# Fitting a nanobody to a mixed helix-and-loop surface

The surface this binder covers is a patchwork. One part is helical, with small and greasy residues beside acidic ones. Another is a stretch of loop and helix that offers its own backbone for hydrogen bonds. Between them lie arginines and an aspartate. A binder here has to be greasy in some places and polar in others, often within a few residues.

The target is an RNA-binding protein from Liquorilactobacillus, and the sequence shown may be only one of its domains. The binder is a nanobody, a single antibody domain that makes contact mainly through three loops, CDR1, CDR2 and CDR3. Both chains are numbered sequentially from the first residue shown.

Target sequence: MQSEAVYQHFRSAEAPLIAEFSDLINQAADEYRPILTRFLDPRERFIIQSLLPSDSTVKFACWGVTEHAERQRGIFYPAYFVPQKSDFELALLQIHYPLKFAQLKHSQILGTILGNGLQRSVIGDIITDEQQWQVIVDQNIAVYLLDQIERIGRTKVKFEAVSLDQVLSPKIDWERLDISVLSWRLDAILAAVFHFSRKKAKELLAADKVQLNWMPLMRPDIQLKLQDILSIRGYGRFKIIETTGISKRGRIHLQVDVLRK

Starting binder sequence: QVQLVESGGGLVQPGGSLRLSCAASGFIVRFYAISWVRQAPGEGFEWVSSITYQGRTIDGDSAKGRFTTSRDDAKNTLYLQMSNLQPEDTGVYYCATDDSGSATMDYDSWGQGTQVTVSS

Computed backbone of the complex, before any changes:
């Protein structure tokens, strides 16, 4: 059983996040205008949806340029406002480098950008077609990146601002999968999606390799629901899309989207 | 190398004021969310306030109406102006940040702290 101190730690860790989003929502309502956020990860966007009931007078939209972008900027806005792409204040930077003599990695690019004094909150997705590389950033910091970064590792590079229309198609393909399970238990669904034993599912949970909606989980008996997203280190990610039926024997038929590692 | 150095703490009487400073190096404070966190004797960490890279301040319950967070981009320095201090505000005050920019208290960079003591 977790102690009160552990529970207090989780609540303390989230207090600034809840305060930030609550303040932005209130500002949009009180000032009756759009309020642009920093880049948000999927957990932060999930929390925002929890803070905004469906009948809220404040609307929320987000965009990260690519389909299924992980990092997105958001806008809280009153109903009169219609968000346009330019309202998200995003810039797309192309990374030029000698393709014949070098290969770049996502971790090298990210590490170099962070090492030049920038936080992830101003940086969107790093995009590749496995040869070319691009990064999405807050528009207001783009000029800093263009001037400051001349190397990634040992490779000489040049960043160039390009039109958002020139965005690469990311090499990430979600697979639609149909599964049949006896219950909504996490261990049962996890095992069905990745074709391993429920014992293996419990082992992954005990090893802190499983997250539900970007939160670590250790209990295999947690009941999942529609739109839940699970991330499993070493295997991939899936989202529960819909129930497609219940068999005469009571098996639950589900559609999931799976992103395999 | 990310470094954060707090200063400006001291002994004040109840109702008094202090201005804390957090000098940053190894990163650009303008592009970071940075937080003030405090620890009272024998207690856990309490989030006090934050400033986003857009310059927007977010106050915890203990700070509302009494503390003001600001920053000076030219000096790469964060400030906490504290007013109407009470004995329960006694503790070590830290500035803290992380690489993610998420507003959780999983900070990976902390200053050494500066002591604030409020006693009659």

Every structure and every effect on binding described here is a computed prediction, not a laboratory measurement.

In the starting model, CDR1 sits over the target's L118, Q119, I141 and Y144: the binder's F31 and Y32 supply aromatic rings, and the backbone of A33 hydrogen-bonds to Q119. In CDR2, Y53 packs on R38 and V122 and hydrogen-bonds to D138, while R56 reaches D23, L24 and Q27. The framework residue W47 covers A15, P16 and A19. CDR3 adds backbone hydrogen bonds from D98, D99 and M105 to Q119, R120 and A13, and its A103 rests on P16 and L17.

Each variant below is compared with the baseline, the best design up to that point.

## D99Y with A103P

What happens if CDR3 swaps an acid for an aromatic ring at D99Y and, a few residues on, a small side chain for a rigid one at A103P? Predicted binding is greatly reduced, and the baseline stays as it is.

In the baseline, D99 pairs with the target's R120 backbone to backbone, and A103 packs on P16 and L17. The variant has no reliable modelled pose, so its new contacts are unknown. Proline restricts the backbone, which may suit this loop poorly, but with two replacements made together the blame can't be assigned.

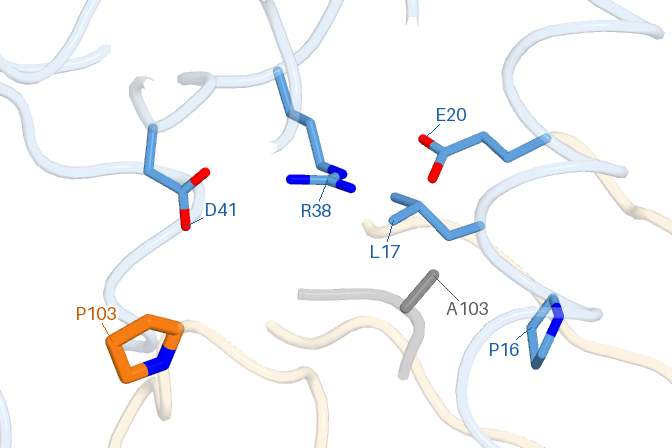
A103P laid onto the earlier design's pose near the target's P16, L17 and E20, with the old side chain in gray, the new one in orange and the target's residues in blue. Each close-up shows one of several predicted models, with close polar atoms joined by dashes; the text follows the consensus of the predictions, so the two can differ.

## D99Y

Is the tyrosine at 99 a problem by itself? D99Y alone is predicted to weaken binding, though less severely than the pair did. The baseline is kept.

The contact at stake is again the backbone pairing with R120. That bond doesn't use the side chain, so tyrosine could in principle preserve it, but the model is too uncertain to show whether it does. One plausible inference is that losing the aspartate's negative charge beside R120 costs something. The larger drop for the pair suggests that A103P adds harm of its own in that setting.

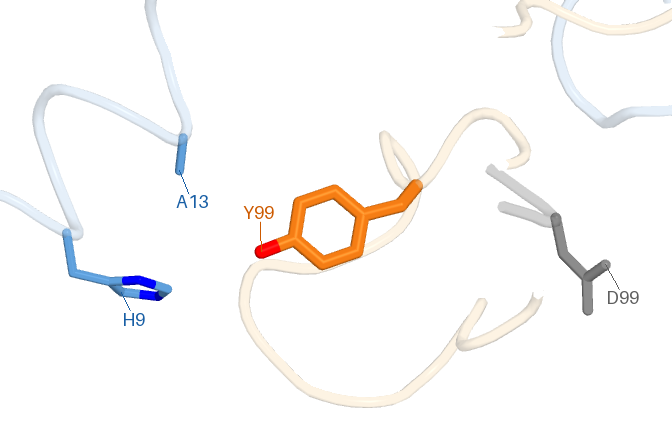
D99Y laid onto the earlier design's pose near the target's H9 and A13.

## I28F with Y53E

Can CDR1 take a larger greasy residue at I28F while CDR2 trades its tyrosine for an acid at Y53E? The combination is predicted to be deleterious, and the baseline doesn't change.

I28 packs on the target's Y144. Y53 does more, packing on R38 and V122 and hydrogen-bonding to D138. The variant's pose can't be trusted, so neither new contact can be described. Glutamate would bring a negative charge towards the negative D138, a likely source of repulsion, but this variant can't separate that from any effect of I28F.

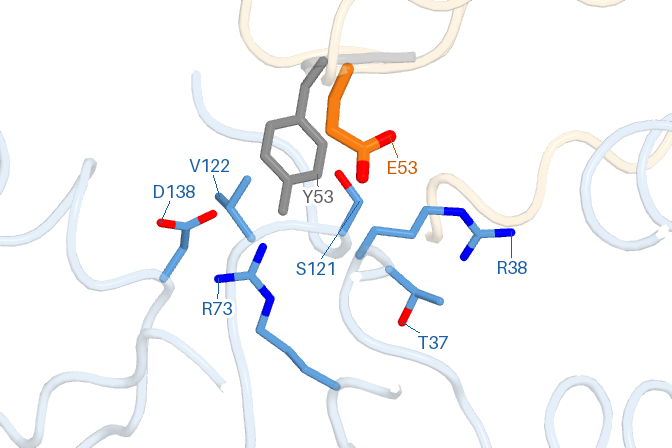
Y53E near the target's R38, V122 and D138.

## Y53R

If an acid is awkward near D138, would a positive charge do better? Y53R, tested alone, is predicted to diminish binding too, so tyrosine stays in the baseline.

Arginine could pair with D138 in principle, but the target's R38 is also a neighbor, and two positive charges repel. That may be part of the cost, along with the loss of tyrosine's aromatic packing. No dependable pose is available to confirm it.

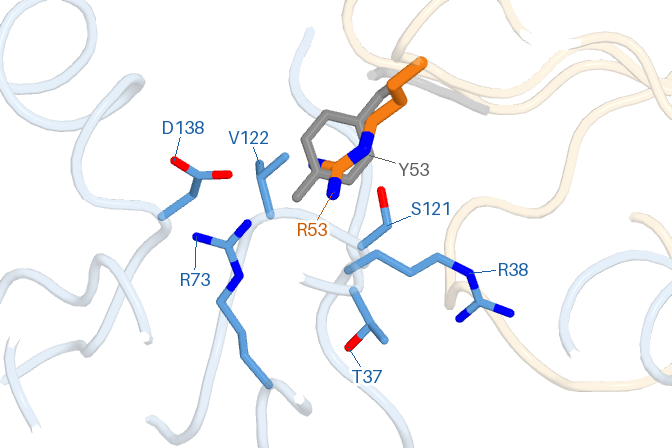
Y53R near the target's R38, R73 and D138.

## Y32W

What does a larger aromatic ring do in CDR1? Y32W is predicted to be advantageous, and it is carried forward into a new baseline.

Y32 packs on the target's L118 and Q119. W32 keeps both contacts, and its side chain adds a hydrogen bond to the backbone of G117. Tryptophan offers a broad greasy surface plus one polar group, which probably suits a spot where a leucine sits beside exposed backbone. Nearby, the binder's Q54 also gains a hydrogen bond to the backbone of R38.

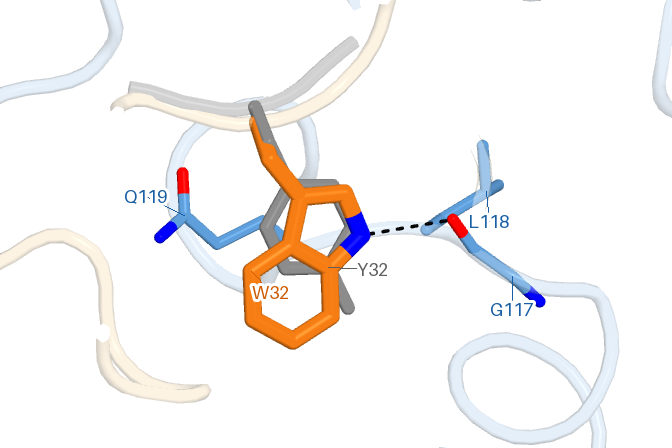
Y32W near the target's G117, L118 and Q119.

## D98N with D99Y

Does tyrosine at 99 fare differently when its neighbor changes as well, and W32 is already in place? With D98N and D99Y together, predicted binding is improved, and both replacements join the baseline.

N98 keeps the backbone hydrogen bond to Q119 that D98 made. Y99 keeps the backbone pairing with R120 and adds packing on L114, a greasy partner that aspartate could not use well. The gain may come from that packing. Since D99Y was unfavorable earlier, either D98N or the tryptophan at 32 might be what makes it acceptable, and nothing here separates the two.

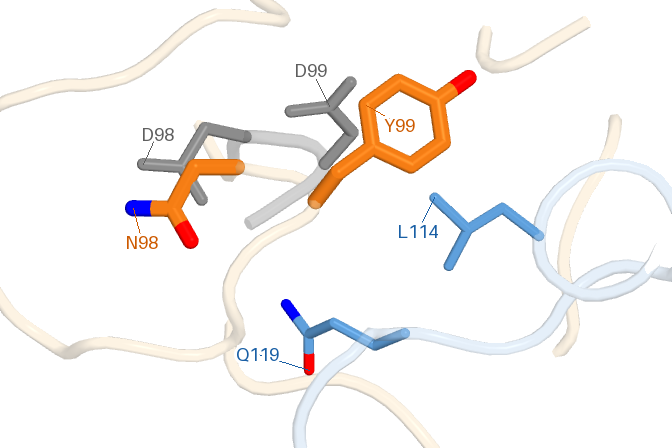
D98N and D99Y near the target's L114 and Q119.

## S50K

The target's E20 lies near the start of CDR2, so can a lysine reach it? S50K does form the salt bridge in the model, yet it is predicted to be damaging. The baseline keeps its serine.

S50 makes only light contact with P16. K50 pairs with E20 but also comes close to R38, another positive charge. Around it, T52 loses its packing on E20 and R56 loses its packing on Q27. The likely reading is that repulsion from R38 offsets much of what the salt bridge offers.

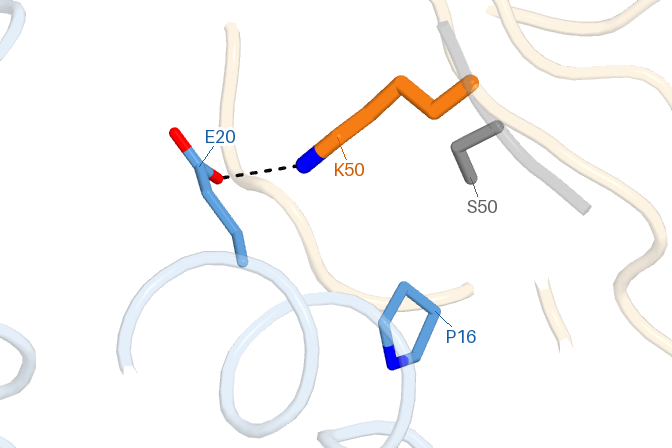
S50K near the target's P16 and E20.

## S102A

How much does one small hydroxyl matter in CDR3? S102A is predicted to weaken binding, and the serine stays.

In the current baseline S102 only grazes L17, R38 and E44, and A102 still grazes the last two. The difference is polarity: alanine can't hydrogen-bond through its side chain, and this spot lies between charged residues. That may explain part of the loss. Y99 also gives up its packing on L114, although the model doesn't show why.

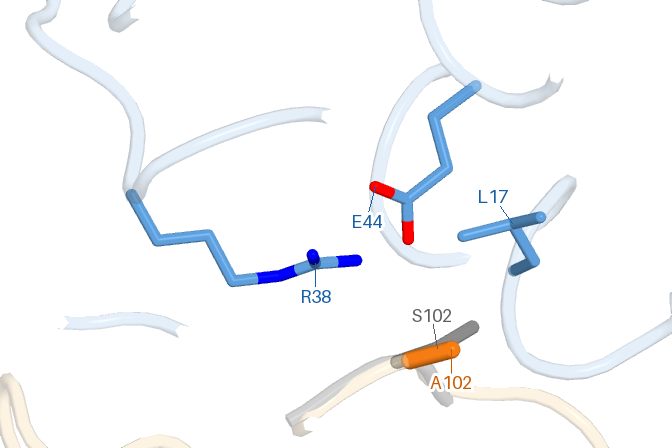
S102A near the target's L17, R38 and E44.

## W32Y

Is the tryptophan at 32 still useful now that CDR3 has changed? Restoring tyrosine with W32Y is predicted to be highly damaging, and the baseline keeps W32.

W32 hydrogen-bonds to the backbone of G117 and packs on G117, L118 and Q119. The tyrosine variant yields no pose firm enough to read. The smaller ring probably gives up some of that greasy coverage, in line with the benefit predicted when tryptophan first came in.

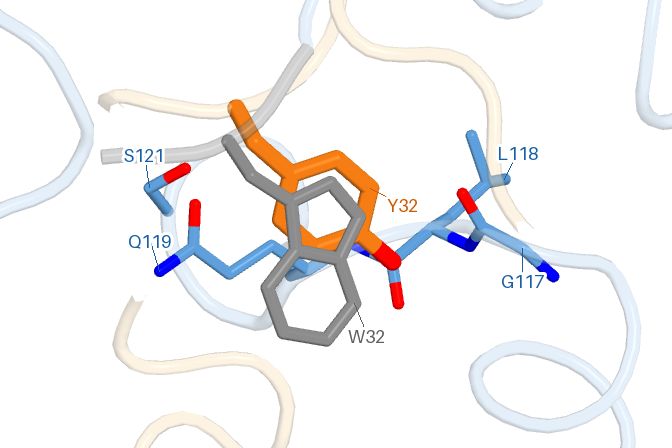
W32Y near the target's G117, L118 and Q119.

## S50W

Lysine brought charge to position 50, so what about sheer size? With S50W, predicted binding falls sharply, and serine remains in the baseline.

For all its bulk, W50 merely grazes E20, and I58 loses its packing on P16. Other contacts appear elsewhere, including a backbone pairing between the binder's S100 and the target's S121, so a tally of contacts doesn't account for so large a drop. A plausible inference is that a big greasy side chain is poorly placed when its nearest partner is an acid.

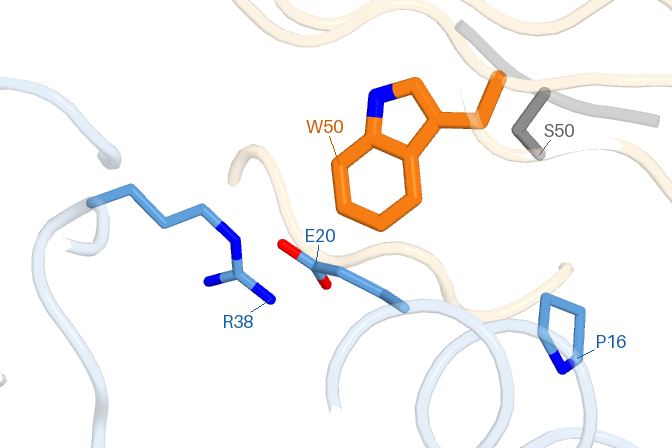
S50W near the target's P16, E20 and R38.

## Q54L

Would CDR2 do better with a greasy side chain than a polar one at its tip? Q54L is predicted to strengthen binding, and it enters the baseline.

Q54's side chain hydrogen-bonds to the backbone of L36. L54 gives that up and packs on R38 instead. Arginine carries a long hydrocarbon stretch as well as its charge, so it can partner a greasy residue, and that trade appears worthwhile here. CDR1 also shifts its contacts, with I28 gaining a backbone hydrogen bond to G117, so the benefit may not be purely local.

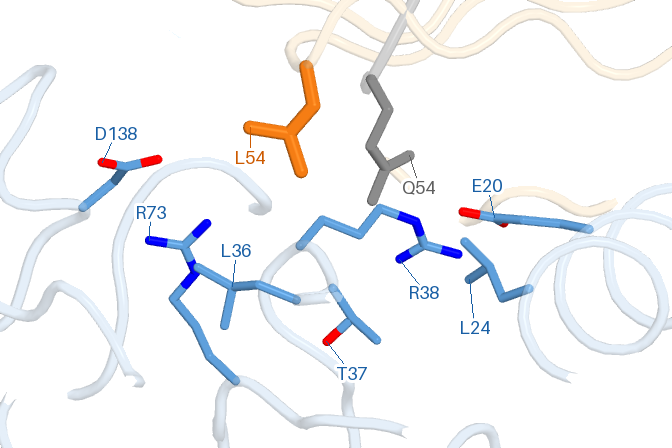
Q54L near the target's L36, R38 and D138.

## Y53F

Does Y53 need its hydroxyl, or is the ring enough? Y53F removes only that group, yet it is predicted to be severely deleterious. The baseline keeps tyrosine.

Y53 packs on R38, V122 and I141 and hydrogen-bonds to D138. F53 retains only the packing on R38, and L54 loses its own contact there. The simplest inference is that phenylalanine leaves D138 without its hydrogen-bonding partner.

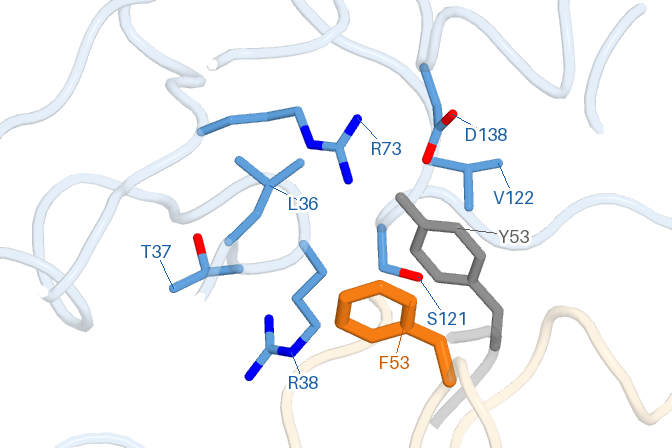
Y53F near the target's R38, V122 and D138.

## A103L

Can position 103 fill more space with a flexible greasy side chain? A103L is predicted to boost binding, and leucine becomes part of the baseline.

A103 packs on L17. L103 keeps that contact and extends to E20. The larger greasy surface against L17 is the probable source of the gain.

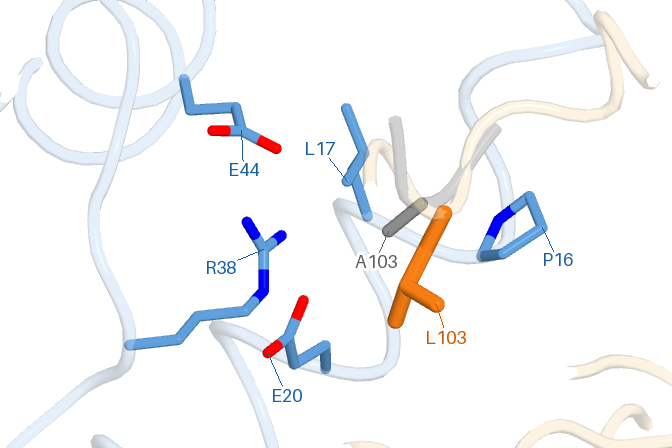
A103L near the target's P16, L17 and E20.

## Y53F with L103K

What if 103 carries a positive charge near E20 while Y53F is tried again? This pair is predicted to diminish binding greatly, and neither replacement is kept.

Y53 holds its hydrogen bond to D138, and L103 packs on L17 and E20. No reliable pose shows what replaces them. Losing the tyrosine hydroxyl is a likely contributor, since Y53F alone was also strongly unfavorable. Whether lysine helps or hurts can't be told from this pair.

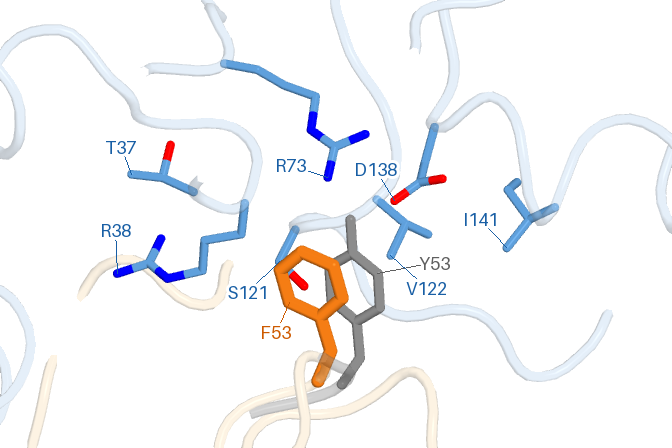
Y53F near the target's R38, V122, D138 and I141.

## F27I

Does the start of CDR1 need an aromatic ring? F27I leaves predicted binding essentially unchanged, so the baseline stands.

F27 packs on G117, while I27 makes only slight contact with it. Glycine has no side chain to grip, which may be why the exchange matters so little. Elsewhere, S102 gains a hydrogen bond to E44 and L103 gains packing on P16, which might also compensate.

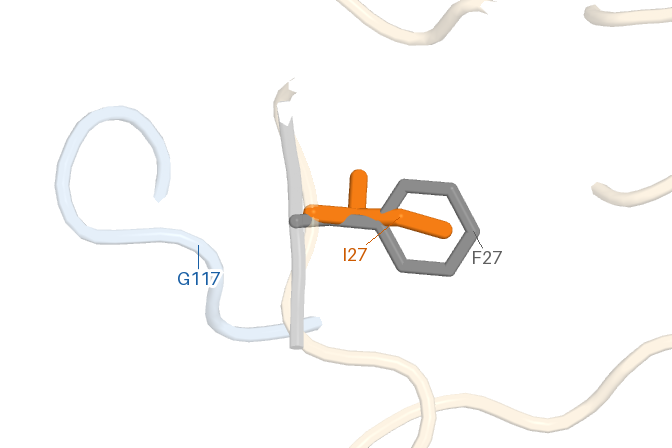
F27I near the target's G117.

## The best design

The overall best design carries Y32W, Q54L, D98N, D99Y and A103L. Its predicted binding is far stronger than that of the starting nanobody, and its modelled interface is confident.

Best binder sequence: QVQLVESGGGLVQPGGSLRLSCAASGFIVRFWAISWVRQAPGEGFEWVSSITYLGRTIDGDSAKGRFTTSRDDAKNTLYLQMSNLQPEDTGVYYCATNYSGSLTMDYDSWGQGTQVTVSS

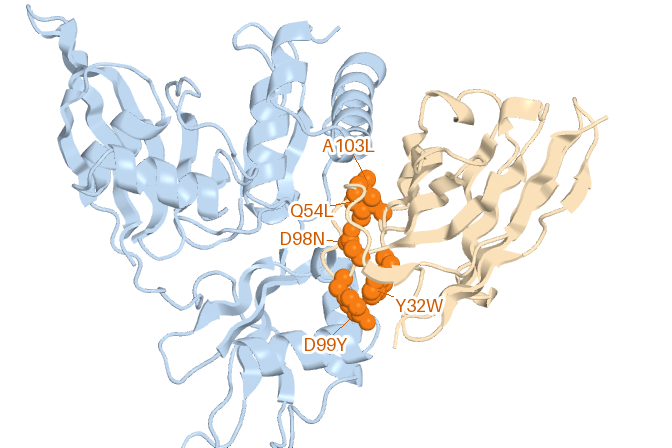
The whole complex of the best design, with the target in pale blue, the binder in pale orange and the side chains that differ from the start as orange spheres.

## What this target wants from a binder

The predictions favor a tyrosine at 53 above all. It needs both its ring, for R38, V122 and I141, and its hydroxyl, near D138. Phenylalanine and arginine each look worse alone, and glutamate looks worse in a pair.

At 32 they favor tryptophan, which covers L118 and Q119 and hydrogen-bonds to the backbone of G117; tyrosine loses out in both directions of the exchange. Leucine is favored at 54, against R38, and at 103, against L17 and E20. Proline and lysine at 103 appear only in unfavorable pairs, so the case against them is less certain.

Position 50 is best left small: both lysine and tryptophan are predicted to hurt. Serine at 102 is preferred to alanine, close to R38 and E44. Position 27 seems tolerant, at least of isoleucine.

Asparagine at 98 and tyrosine at 99 work together with W32 in place, but tyrosine at 99 shouldn't be assumed to help elsewhere. The backbone hydrogen bonds from A33 to Q119 and from M105 to A13 recur in the starting and best models. Those positions were never varied, so keeping them is a sensible precaution rather than a tested rule.

The broad pattern is to put greasy surface where the target is greasy, keep a hydroxyl near D138, and avoid adding positive charge near R38 merely to reach a neighboring acid.